An aspartate on a helix of the target, a DnaD domain-containing protein from Bacillota, lies at the heart of the site, where the CDR2 and CDR3 loops of a nanobody meet. All structures and binding changes described here are a computer model's predictions, not laboratory observations.

Target: MAKKDPWNEPWFNQVAWLFAHLEDLHLDAREALIALLILDANAHNLPISPEVFAAKAKISEEEVDTIFNILSSRGYLKIDVVQGKVCFLMDGLMKNANPSGVSLSKSIISDFEEEFGRDLSVFEMQKILDLCETFGERQVVCALNEAVVYDKKSLNYIENVLVSWRNKGLSTEELESGKR

Starting nanobody: EVQLVESGGGLVEAGGSLRLSCVASGLASGLFSYAWFRQVPGQEREFVSHINLLMGLTYYADSVKGRFTISRDNAKNAMYLQMNELKPDDTAVYYCAASRPYGVNRDDPSQYDFWGQGTQVTVSS

Computed backbone of the complex, before any changes:
Amino acid sequence: MAKKDPWNEPWFNQVAWLFAHLEDLHLDAREALIALLILDANAHNLPISPEVFAAKAKISEEEVDTIFNILSSRGYLKIDVVQGKVCFLMDGLMKNANPSGVSLSKSIISDFEEEFGRDLSVFEMQKILDLCETFGERQVVCALNEAVVYDKKSLNYIENVLVSWRNKGLSTEELESGKR
Amino acid sequence: EVQLVESGGGLVEAGGSLRLSCVASGLASGLFSYAWFRQVPGQEREFVSHINLLMGLTYYADSVKGRFTISRDNAKNAMYLQMNELKPDDTAVYYCAASRPYGVNRDDPSQYDFWGQGTQVTVSS
């Protein structure tokens, strides 16, 4: 087993964890409240009800549905059928929490903002953080420089470059020396 | 593998009505959202309607609100698009599509995993 995740252990307090890690997650106040309501419903074996959640959050059922889609698109929520029951799985909160977003070097975000000629959205910053975790900050800087050389200033392009270099088996030192 | 088969297209006079059907096979119902898209040759697929089968909520493009109604029949594993007050601008090939219930942009055809073959709707003026 590559990783033991305590999320589903009987002793693990998911609600307390979420409160303790709100700053590590891309959640606004409504999204956090809906996430808490899902965790509370799961903990008490209560059905997930858009009507009930809408009433508690004082928003429309359509807004609850939109928030479910947002949580799913961010990898926080997964819906699955387990033993014939629809389950709202939230272990993605822990898996996709980004404490390194607090520790990310200001210079790499500044480099991207400088080269892109604009401020980055929170989603774009998170993508850069994810790339840094996957490939290492040094390789991500190399890929940014490559994107600048070819005037291909998009995160999708940069990700494709990083994947290509990994498929070629290039080391960080080789990439820094200009080998491609 | 999920398979989607559309039916119910045809020629209709402006102001008339048509009901499209989409029958799904090869997957348990209730885990998907379903949508209708339409396409005129030489143009991109245009979002028409979406139903989230898990929560039962429905969504419509502004151009069809109040005229089109999406619905389902779980017993037949079928989805329907009731099209009323049809206009010549509604002429297109209509496609049934399915995706996971959440984590997709409803309007984006590239995020739908399964597609039907399409059915032609022609509205005469």
């Amino acid at each position: 087993m590559a990783k033991k995740d305590p999320w589903n252990e009987p002793w693990f307090n998911q609600v307390a964890w979420l409160f303790a890690h709100l700053e590590d997650l891309h959640l606004d106040a409504r999204e956090a409240l809906i996430a808490l309501l899902i965790l509370d419903a799961n903990a008490h074996n209560l059905p997930i009800s858009p009507e009930v959640f809408a009433a508690k959050a004082k928003i429309s059922e359509e807004e609850v549905d939109t928030i479910f889609n947002i949580l799913s698109s961010r990898g926080y929520l997964k819906i699955d059928v387990v033993q014939g029951k629809v389950c709202f799985l939230m272990d993605g909160l822990m898996k996709n929490a980004n404490p390194s977003g607090v520790s990310l070097s200001k210079s790499i975000i500044s480099d991207f903002e400088e080269e892109f000629g604009r401020d980055l959205s929170v989603f774009e910053m998170q993508k850069i953080l994810d790339l840094c975790e996957t490939f290492g900050e040094r390789q991500v800087v190399c890929a940014l420089n490559e994107a600048v050389v070819y005037d291909k200033k998009s995160l999708n392009y940069i990700e494709n470059v990083l994947v290509s270099w990994r498929n070629k088996g290039l080391s960080t030192e080789e990439l820094e020396s200009g080998k491609r | 593998e999920v398979q989607l088969v559309e039916s119910g297209g045809g020629l209709v006079e402006a102001g008339g009505s048509l009901r499209l059907s989409c029958v799904a096979s090869g997957l348990a119902s209730g885990l998907f959202s379903y949508a209708w898209f339409r396409q005129v040759p030489g143009q991109e697929r245009e979002f028409v309607s979406h139903i989230n089968l898990l929560m039962g909520l429905t969504y419509y493009a502004d151009s069809v609100k109040g005229r089109f109604t999406i619905s389902r029949d779980n017993a037949k594993n079928a989805m329907y698009l009731q099209m009323n007050e049809l206009k010549p601008d509604d002429t297109a090939v209509y496609y049934c599509a399915a995706s996971r219930p959440y984590g997709v942009n409803r309007d984006d055809p590239s995020q739908y995993d399964f597609w039907g073959q399409g059915t032609q709707v022609t509205v005469s003026s």

Numbering is sequential along each chain, not by an antibody scheme. The target's aspartate is Asp65. Every change is made in the template, the best nanobody so far.

## Trial 1

What does Tyr59Trp/Tyr102Gln/Arg106Lys do to the starting design?

The model rates the variant far less likely to bind. The nanobody's Tyr59 and Tyr102 both hydrogen-bond to target Asp65, which its Arg106 only grazes. Tyr102 also lies against target Phe68, Asn69 and Ile79. Glutamine has no ring to cover that surface, a plausible cost, though the variant has no reliable pose to inspect.

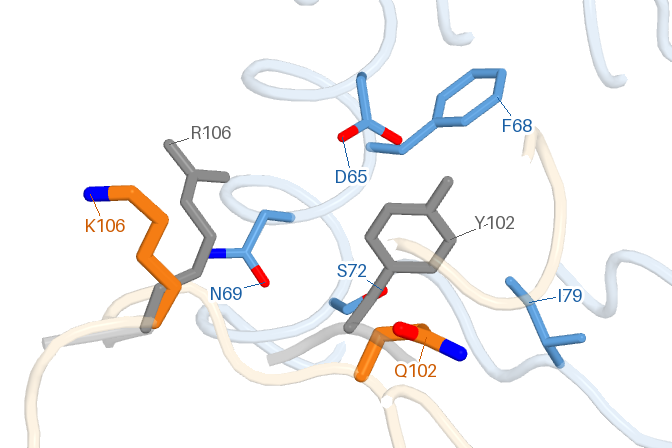
Tyr102Gln/Arg106Lys overlaid on the template's pose near target Asp65, Phe68 and Ile79, with old side chains gray, new ones orange and target residues blue. Here and below, any dashes link polar atoms that lie close in one sampled model; the discussion ignores those that don't recur across predictions.

## Trial 2

How does Tyr102Asn/Arg106His fare?

It is much less likely to bind, by the model, and its placement is uncertain. Asparagine at 102 is probably too short to both reach target Asp65 and cover Ile79. Histidine at 106 is shorter than arginine and mostly uncharged, so it may share the blame.

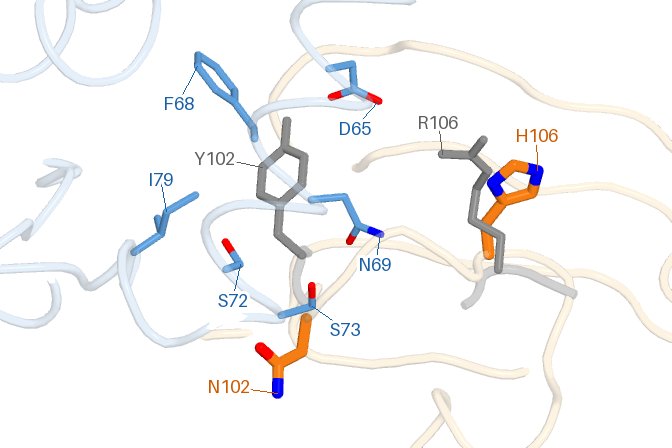
Tyr102Asn/Arg106His overlaid near target Asp65, Asn69 and Ile79.

## Trial 3

What follows from Met55Val/Tyr102His/Gly103Gln?

The predicted chance of binding falls sharply. In the template, Met55 rests on target Pro50 and Phe88, and the backbone of Gly103 hydrogen-bonds to target Asn69. No dependable pose emerges, but valine and histidine both shorten the reach, and glutamine may crowd the helix.

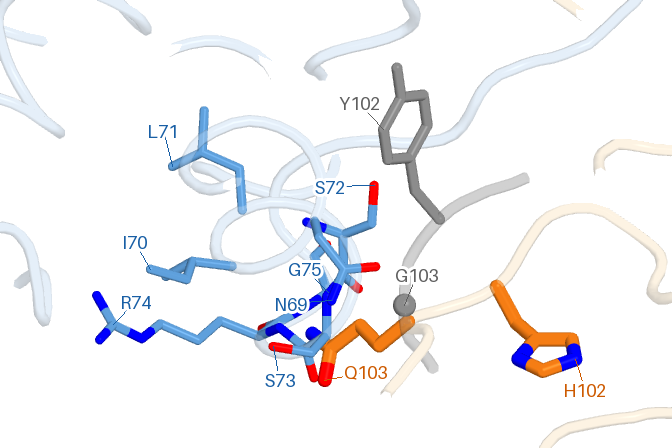
Tyr102His/Gly103Gln overlaid near target Asn69, Ser72 and Ser73.

## Trial 4

Is Tyr59Ile/Tyr102Ile/Gly103Leu more or less likely to bind?

Far less, according to the model, which cannot place it with confidence. Isoleucine is nonpolar, so neither position can keep its side-chain hydrogen bond to target Asp65. Leucine adds bulk where glycine lets the backbone approach target Asn69.

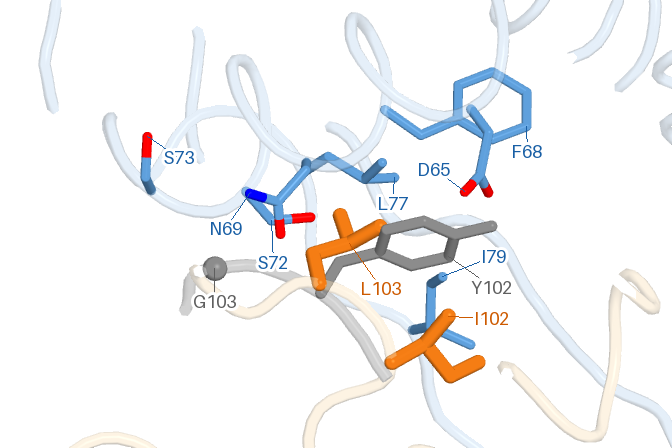
Tyr102Ile/Gly103Leu overlaid near target Asp65, Phe68 and Asn69.

## Trial 5

What is the effect of Ser33Gly/Val104Ile?

The model finds this design more likely to bind, and it becomes the template. Position 33, in CDR1, has no lasting contact before or after, and Ile104 keeps valine's backbone hydrogen bond to target Asn69. These contacts do not explain the gain. Elsewhere, the nanobody's Arg106 now forms a salt bridge with target Asp65, perhaps reflecting a small shift in the loop.

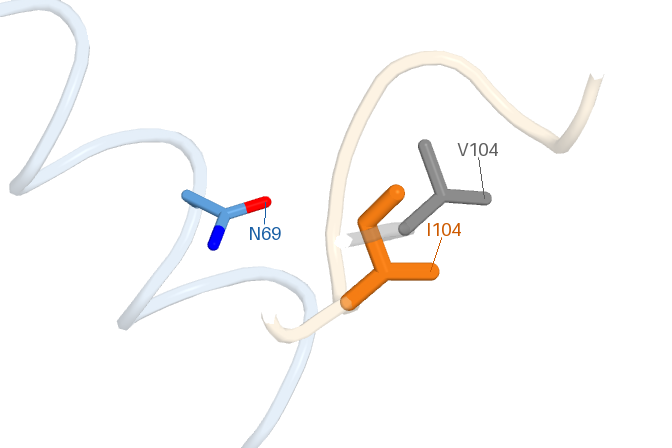
Val104Ile beside target Asn69.

## Trial 6

Where does Arg100Leu/Arg106Leu lead?

Binding becomes far less likely in the model, with no trustworthy pose. The nanobody's Arg100 only brushes target Phe123, but Arg106 pairs with target Asp65. Leucine cannot form that salt bridge, which makes position 106 the more obvious suspect.

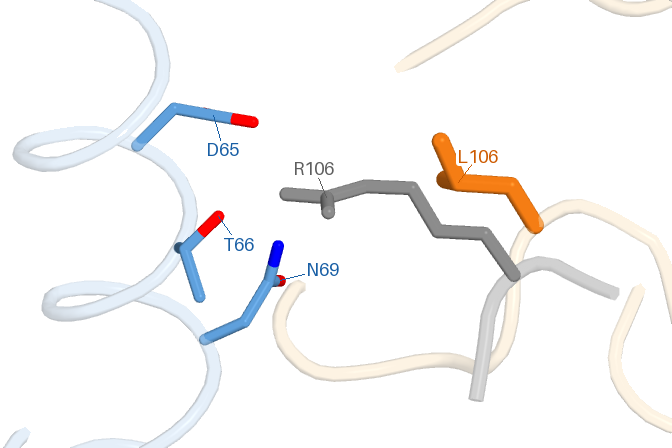
Arg106Leu beside target Asp65, Thr66 and Asn69.

## Trial 7

How does the template respond to Asn52Thr/Leu57Phe/Arg100Tyr?

The result is much less likely to bind, by the model. The template's Asn52 and Arg100 make only glancing contacts, while Leu57 sits against target Pro50 and Asp65. A rigid phenyl ring may fit poorly there, although without a settled pose this remains a guess.

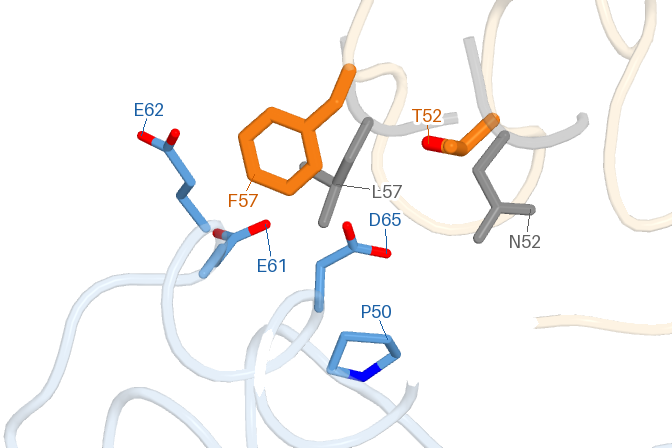
Leu57Phe/Asn52Thr near target Pro50, Glu61 and Asp65.

## Trial 8

What happens with Arg100Trp/Tyr102Leu/Ile104Tyr?

The model judges binding far less likely and finds no convincing arrangement. Leucine at 102 could suit target Phe68 and Ile79, but lacks the hydroxyl for Asp65. Large rings at 100 and 104 might also disturb the CDR3 backbone that meets target Asn69.

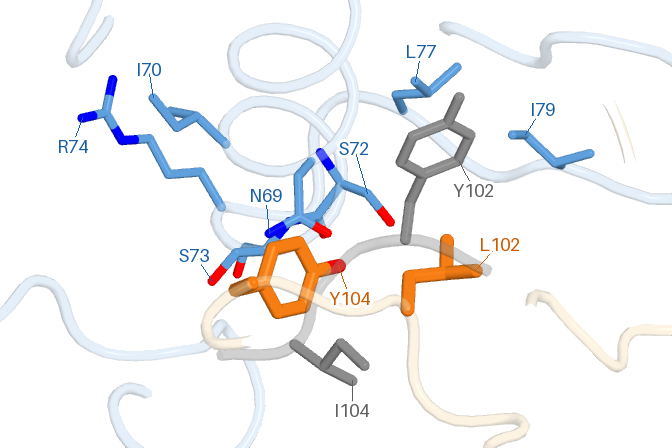
Tyr102Leu/Ile104Tyr overlaid near target Asn69, Ser73 and Ile79.

## Trial 9

What comes of Asn52Asp/Leu57Phe/Tyr59Leu in CDR2?

Its computed likelihood of binding drops steeply, and its position is unresolved. Aspartate at 52 would put a negative charge beside target Asp65, inviting repulsion. Phenylalanine again replaces Leu57, and leucine cannot reproduce Tyr59's hydrogen bond to that same aspartate. Their separate costs are unknown.

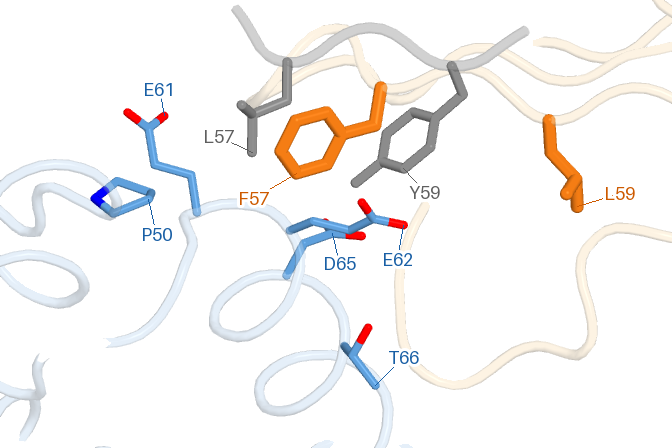
Leu57Phe/Tyr59Leu near target Pro50, Glu62 and Asp65.

## Trial 10

How does Leu57Ile/Arg100Gly/Ile104Pro compare with the template?

It is far less likely to bind, says the model, which offers no firm pose. Isoleucine is a modest change beside target Pro50 and Asp65. The others could reshape CDR3: glycine loosens the backbone, while proline constrains it and lacks an amide hydrogen, threatening Ile104's bond to target Asn69.

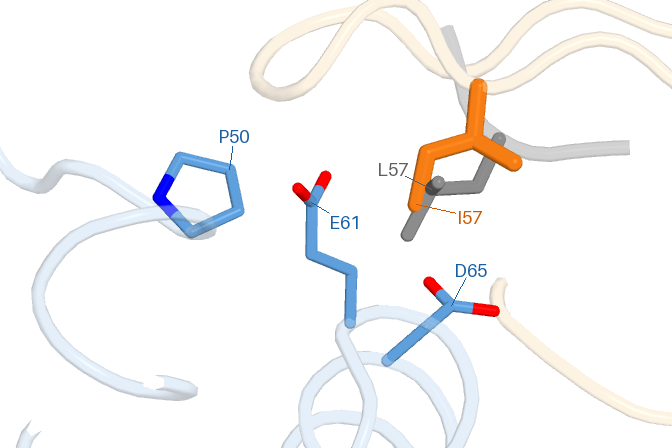
Leu57Ile near target Pro50, Glu61 and Asp65.

## Trial 11

What does Arg100Leu/Gly103Ser bring?

This variant, too, is much less likely to bind in the model and cannot be placed reliably. Even serine may be too large where the nanobody's Gly103 meets target Asn69. Alternatively, its Arg100 may matter more than a faint contact with target Phe123 suggests.

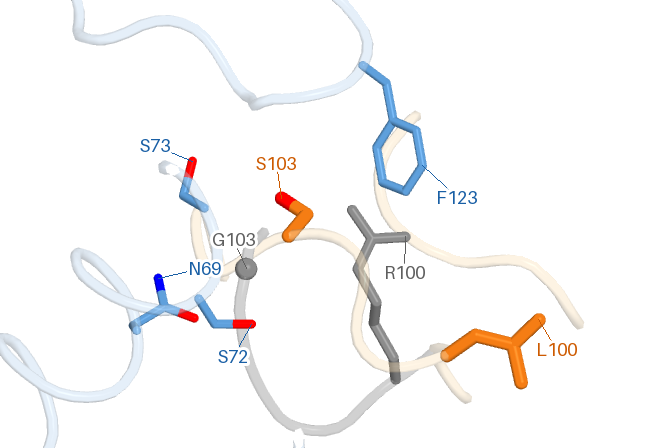
Gly103Ser/Arg100Leu overlaid near target Asn69, Ser72 and Phe123.

## Trial 12

Which way does Pro101Ile/Tyr102Trp/Ile104Arg move the design?

By the model, it becomes far less likely to bind, with no clear pose. Tryptophan keeps an aromatic ring for target Phe68 and Ile79, but cannot put a donor where tyrosine's hydroxyl meets Asp65. Replacing Pro101, which skims target Asn69, and Ile104 may also unsettle the loop.

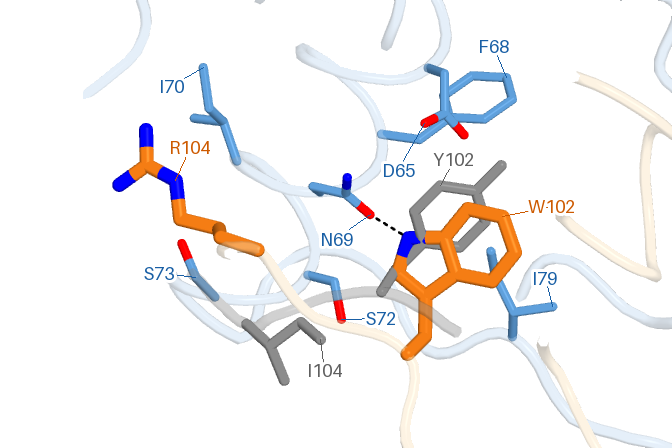
Tyr102Trp/Ile104Arg near target Asp65, Phe68 and Asn69.

## Trial 13

What is the outcome of Tyr59Phe/Arg100Ser/Pro101Asn?

The model makes binding much less likely and leaves the pose in doubt. Phenylalanine retains a ring for target Glu62 but drops the hydroxyl that bonds to Asp65. The nanobody's Arg100 and Pro101 have little target contact, so any cost there may come through loop shape.

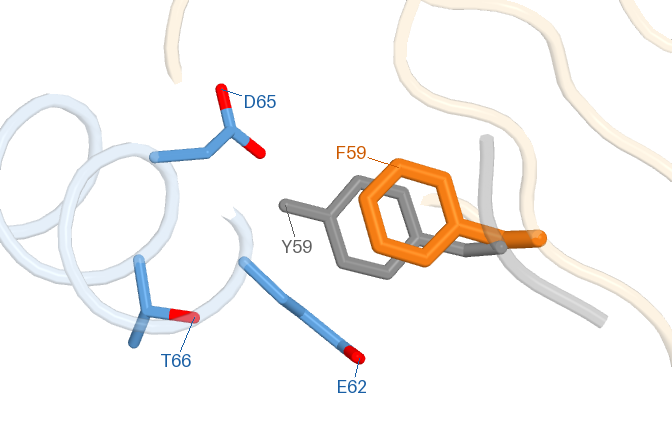
Tyr59Phe near target Glu62, Asp65 and Thr66.

## Trial 14

How does Leu57Trp/Tyr102Asn turn out?

It is far less likely to bind, and the model settles on no placement. Tryptophan may overfill Leu57's space by target Pro50, while asparagine gives up the ring lying on target Phe68 and Ile79. Every replacement of Tyr102 so far accompanies a large loss, though always alongside other changes.

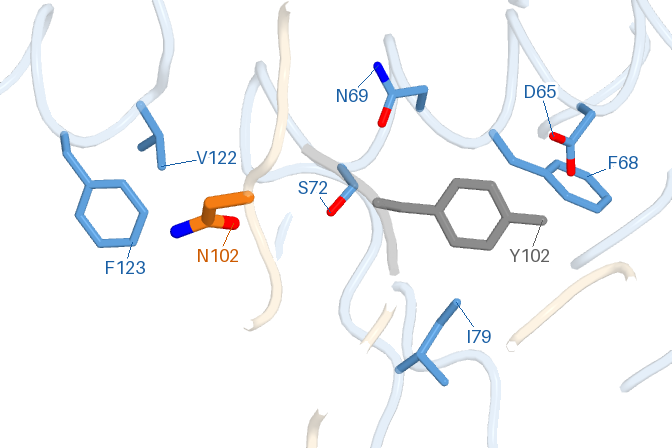
Tyr102Asn overlaid near target Asp65, Phe68 and Ile79.

## Trial 15

What does Met55Phe/Leu57Ile/Asn105Asp do?

The design is more likely to bind, by the model, and takes over as the template. Phe55 keeps methionine's contacts with target Pro50 and Phe88 and adds Ile48 and Phe68, suggesting that its ring fills this hydrophobic patch better. Ile57 stays on target Asp65 and trades Pro50 for Glu62. Position 105 has no persistent contact either way.

No change is tested alone, but Leu57Ile is evidently tolerated here, which points to its companions in trial 10.

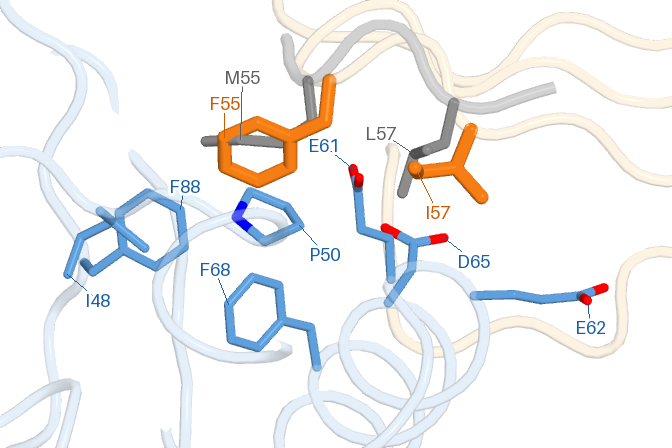
Met55Phe/Leu57Ile among target Ile48, Pro50, Glu62, Phe68 and Phe88.

## Trial 16

What results from Ile57Trp/Tyr59Phe/Gly103Asn?

The modelled chance of binding is far lower, with no credible pose. Tryptophan brings bulk where Ile57 meets target Glu62 and Asp65, and phenylalanine removes a polar group from that acidic surface. Asparagine at 103 may obstruct the backbone's approach to target Asn69.

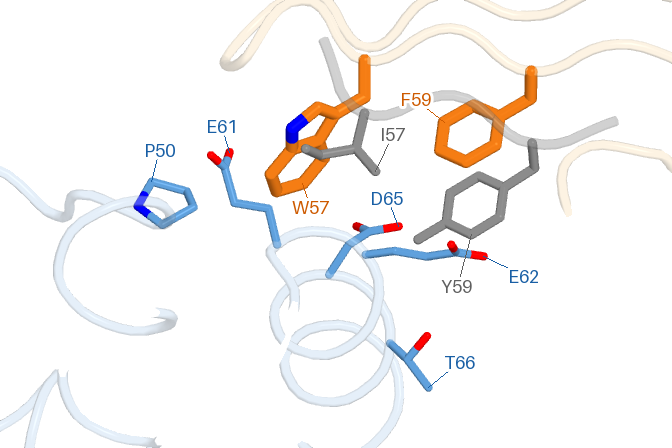
Ile57Trp/Tyr59Phe near target Glu61, Glu62 and Asp65.

## Trial 17

How does Tyr34Met/Tyr59Arg/Gln111Asp perform?

The model considers it more likely to bind, so these changes are kept. Arg59 still lies against target Glu62 but loses tyrosine's hydrogen bond to Asp65, so that bond is dispensable here. Positive charge may suit this acidic stretch, although no salt bridge from Arg59 appears. The nanobody's Arg106 gains a hydrogen bond to target Thr66. Positions 34 and 111 have no sustained target contact before or after, and credit cannot be given to any one change.

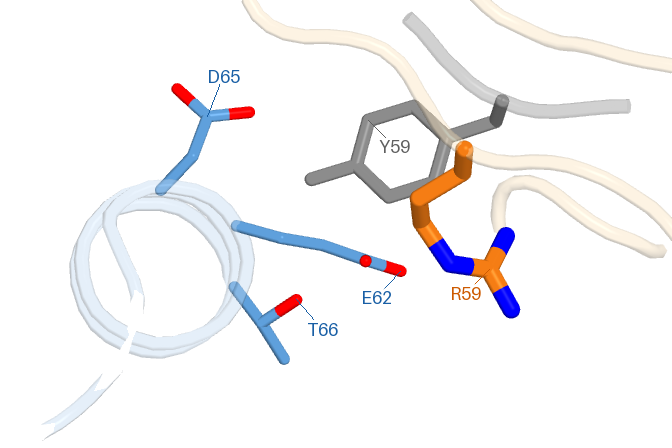
Tyr59Arg near target Glu62, Asp65 and Thr66.

## The resulting design

The best design carries the changes from trials 5, 15 and 17. It has a confidently predicted interface and, by the model, is far more likely to bind than the starting nanobody.

Final sequence: EVQLVESGGGLVEAGGSLRLSCVASGLASGLFGMAWFRQVPGQEREFVSHINLLFGITRYADSVKGRFTISRDNAKNAMYLQMNELKPDDTAVYYCAASRPYGIDRDDPSDYDFWGQGTQVTVSS

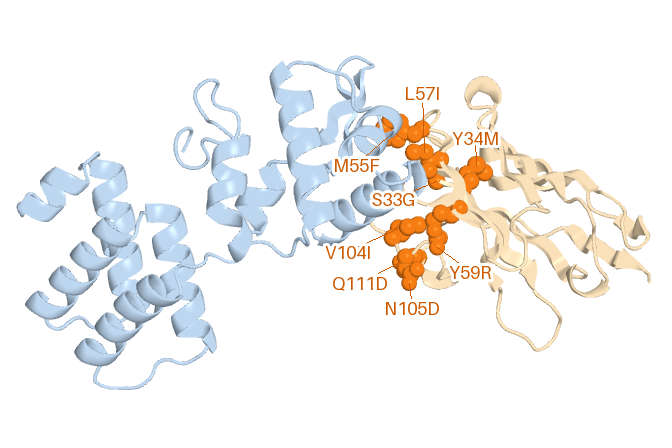
The final complex, with the target pale blue, the nanobody pale orange and side chains that differ from the start as orange spheres.

## What the target wants

The predictions favor hydrogen-bond donors and positive charge around target Asp65. The nanobody supplies Asn52, Tyr102, whose ring also covers target Phe68 and Ile79, and Arg106, which also bonds to target Thr66. At target Asn69, they favor backbone hydrogen bonds from glycine at 103 and a branched residue at 104, here isoleucine.

The target's hydrophobic surface suits nonpolar partners: Phe55 on its Ile48, Pro50, Phe68 and Phe88, Leu54 on its Val86 and Phe88, and Leu31 on its Val81, though neither leucine is varied. Near target Glu62, the model favors a compact aliphatic side chain at 57 and arginine or tyrosine at 59.

The predictions argue against replacing the nanobody's Asn52, Tyr102, Gly103 or Arg106, putting aromatic rings at 57, or disturbing Arg100 and Pro101. Because every trial combines changes, these warnings describe patterns and do not isolate the effect of any one residue.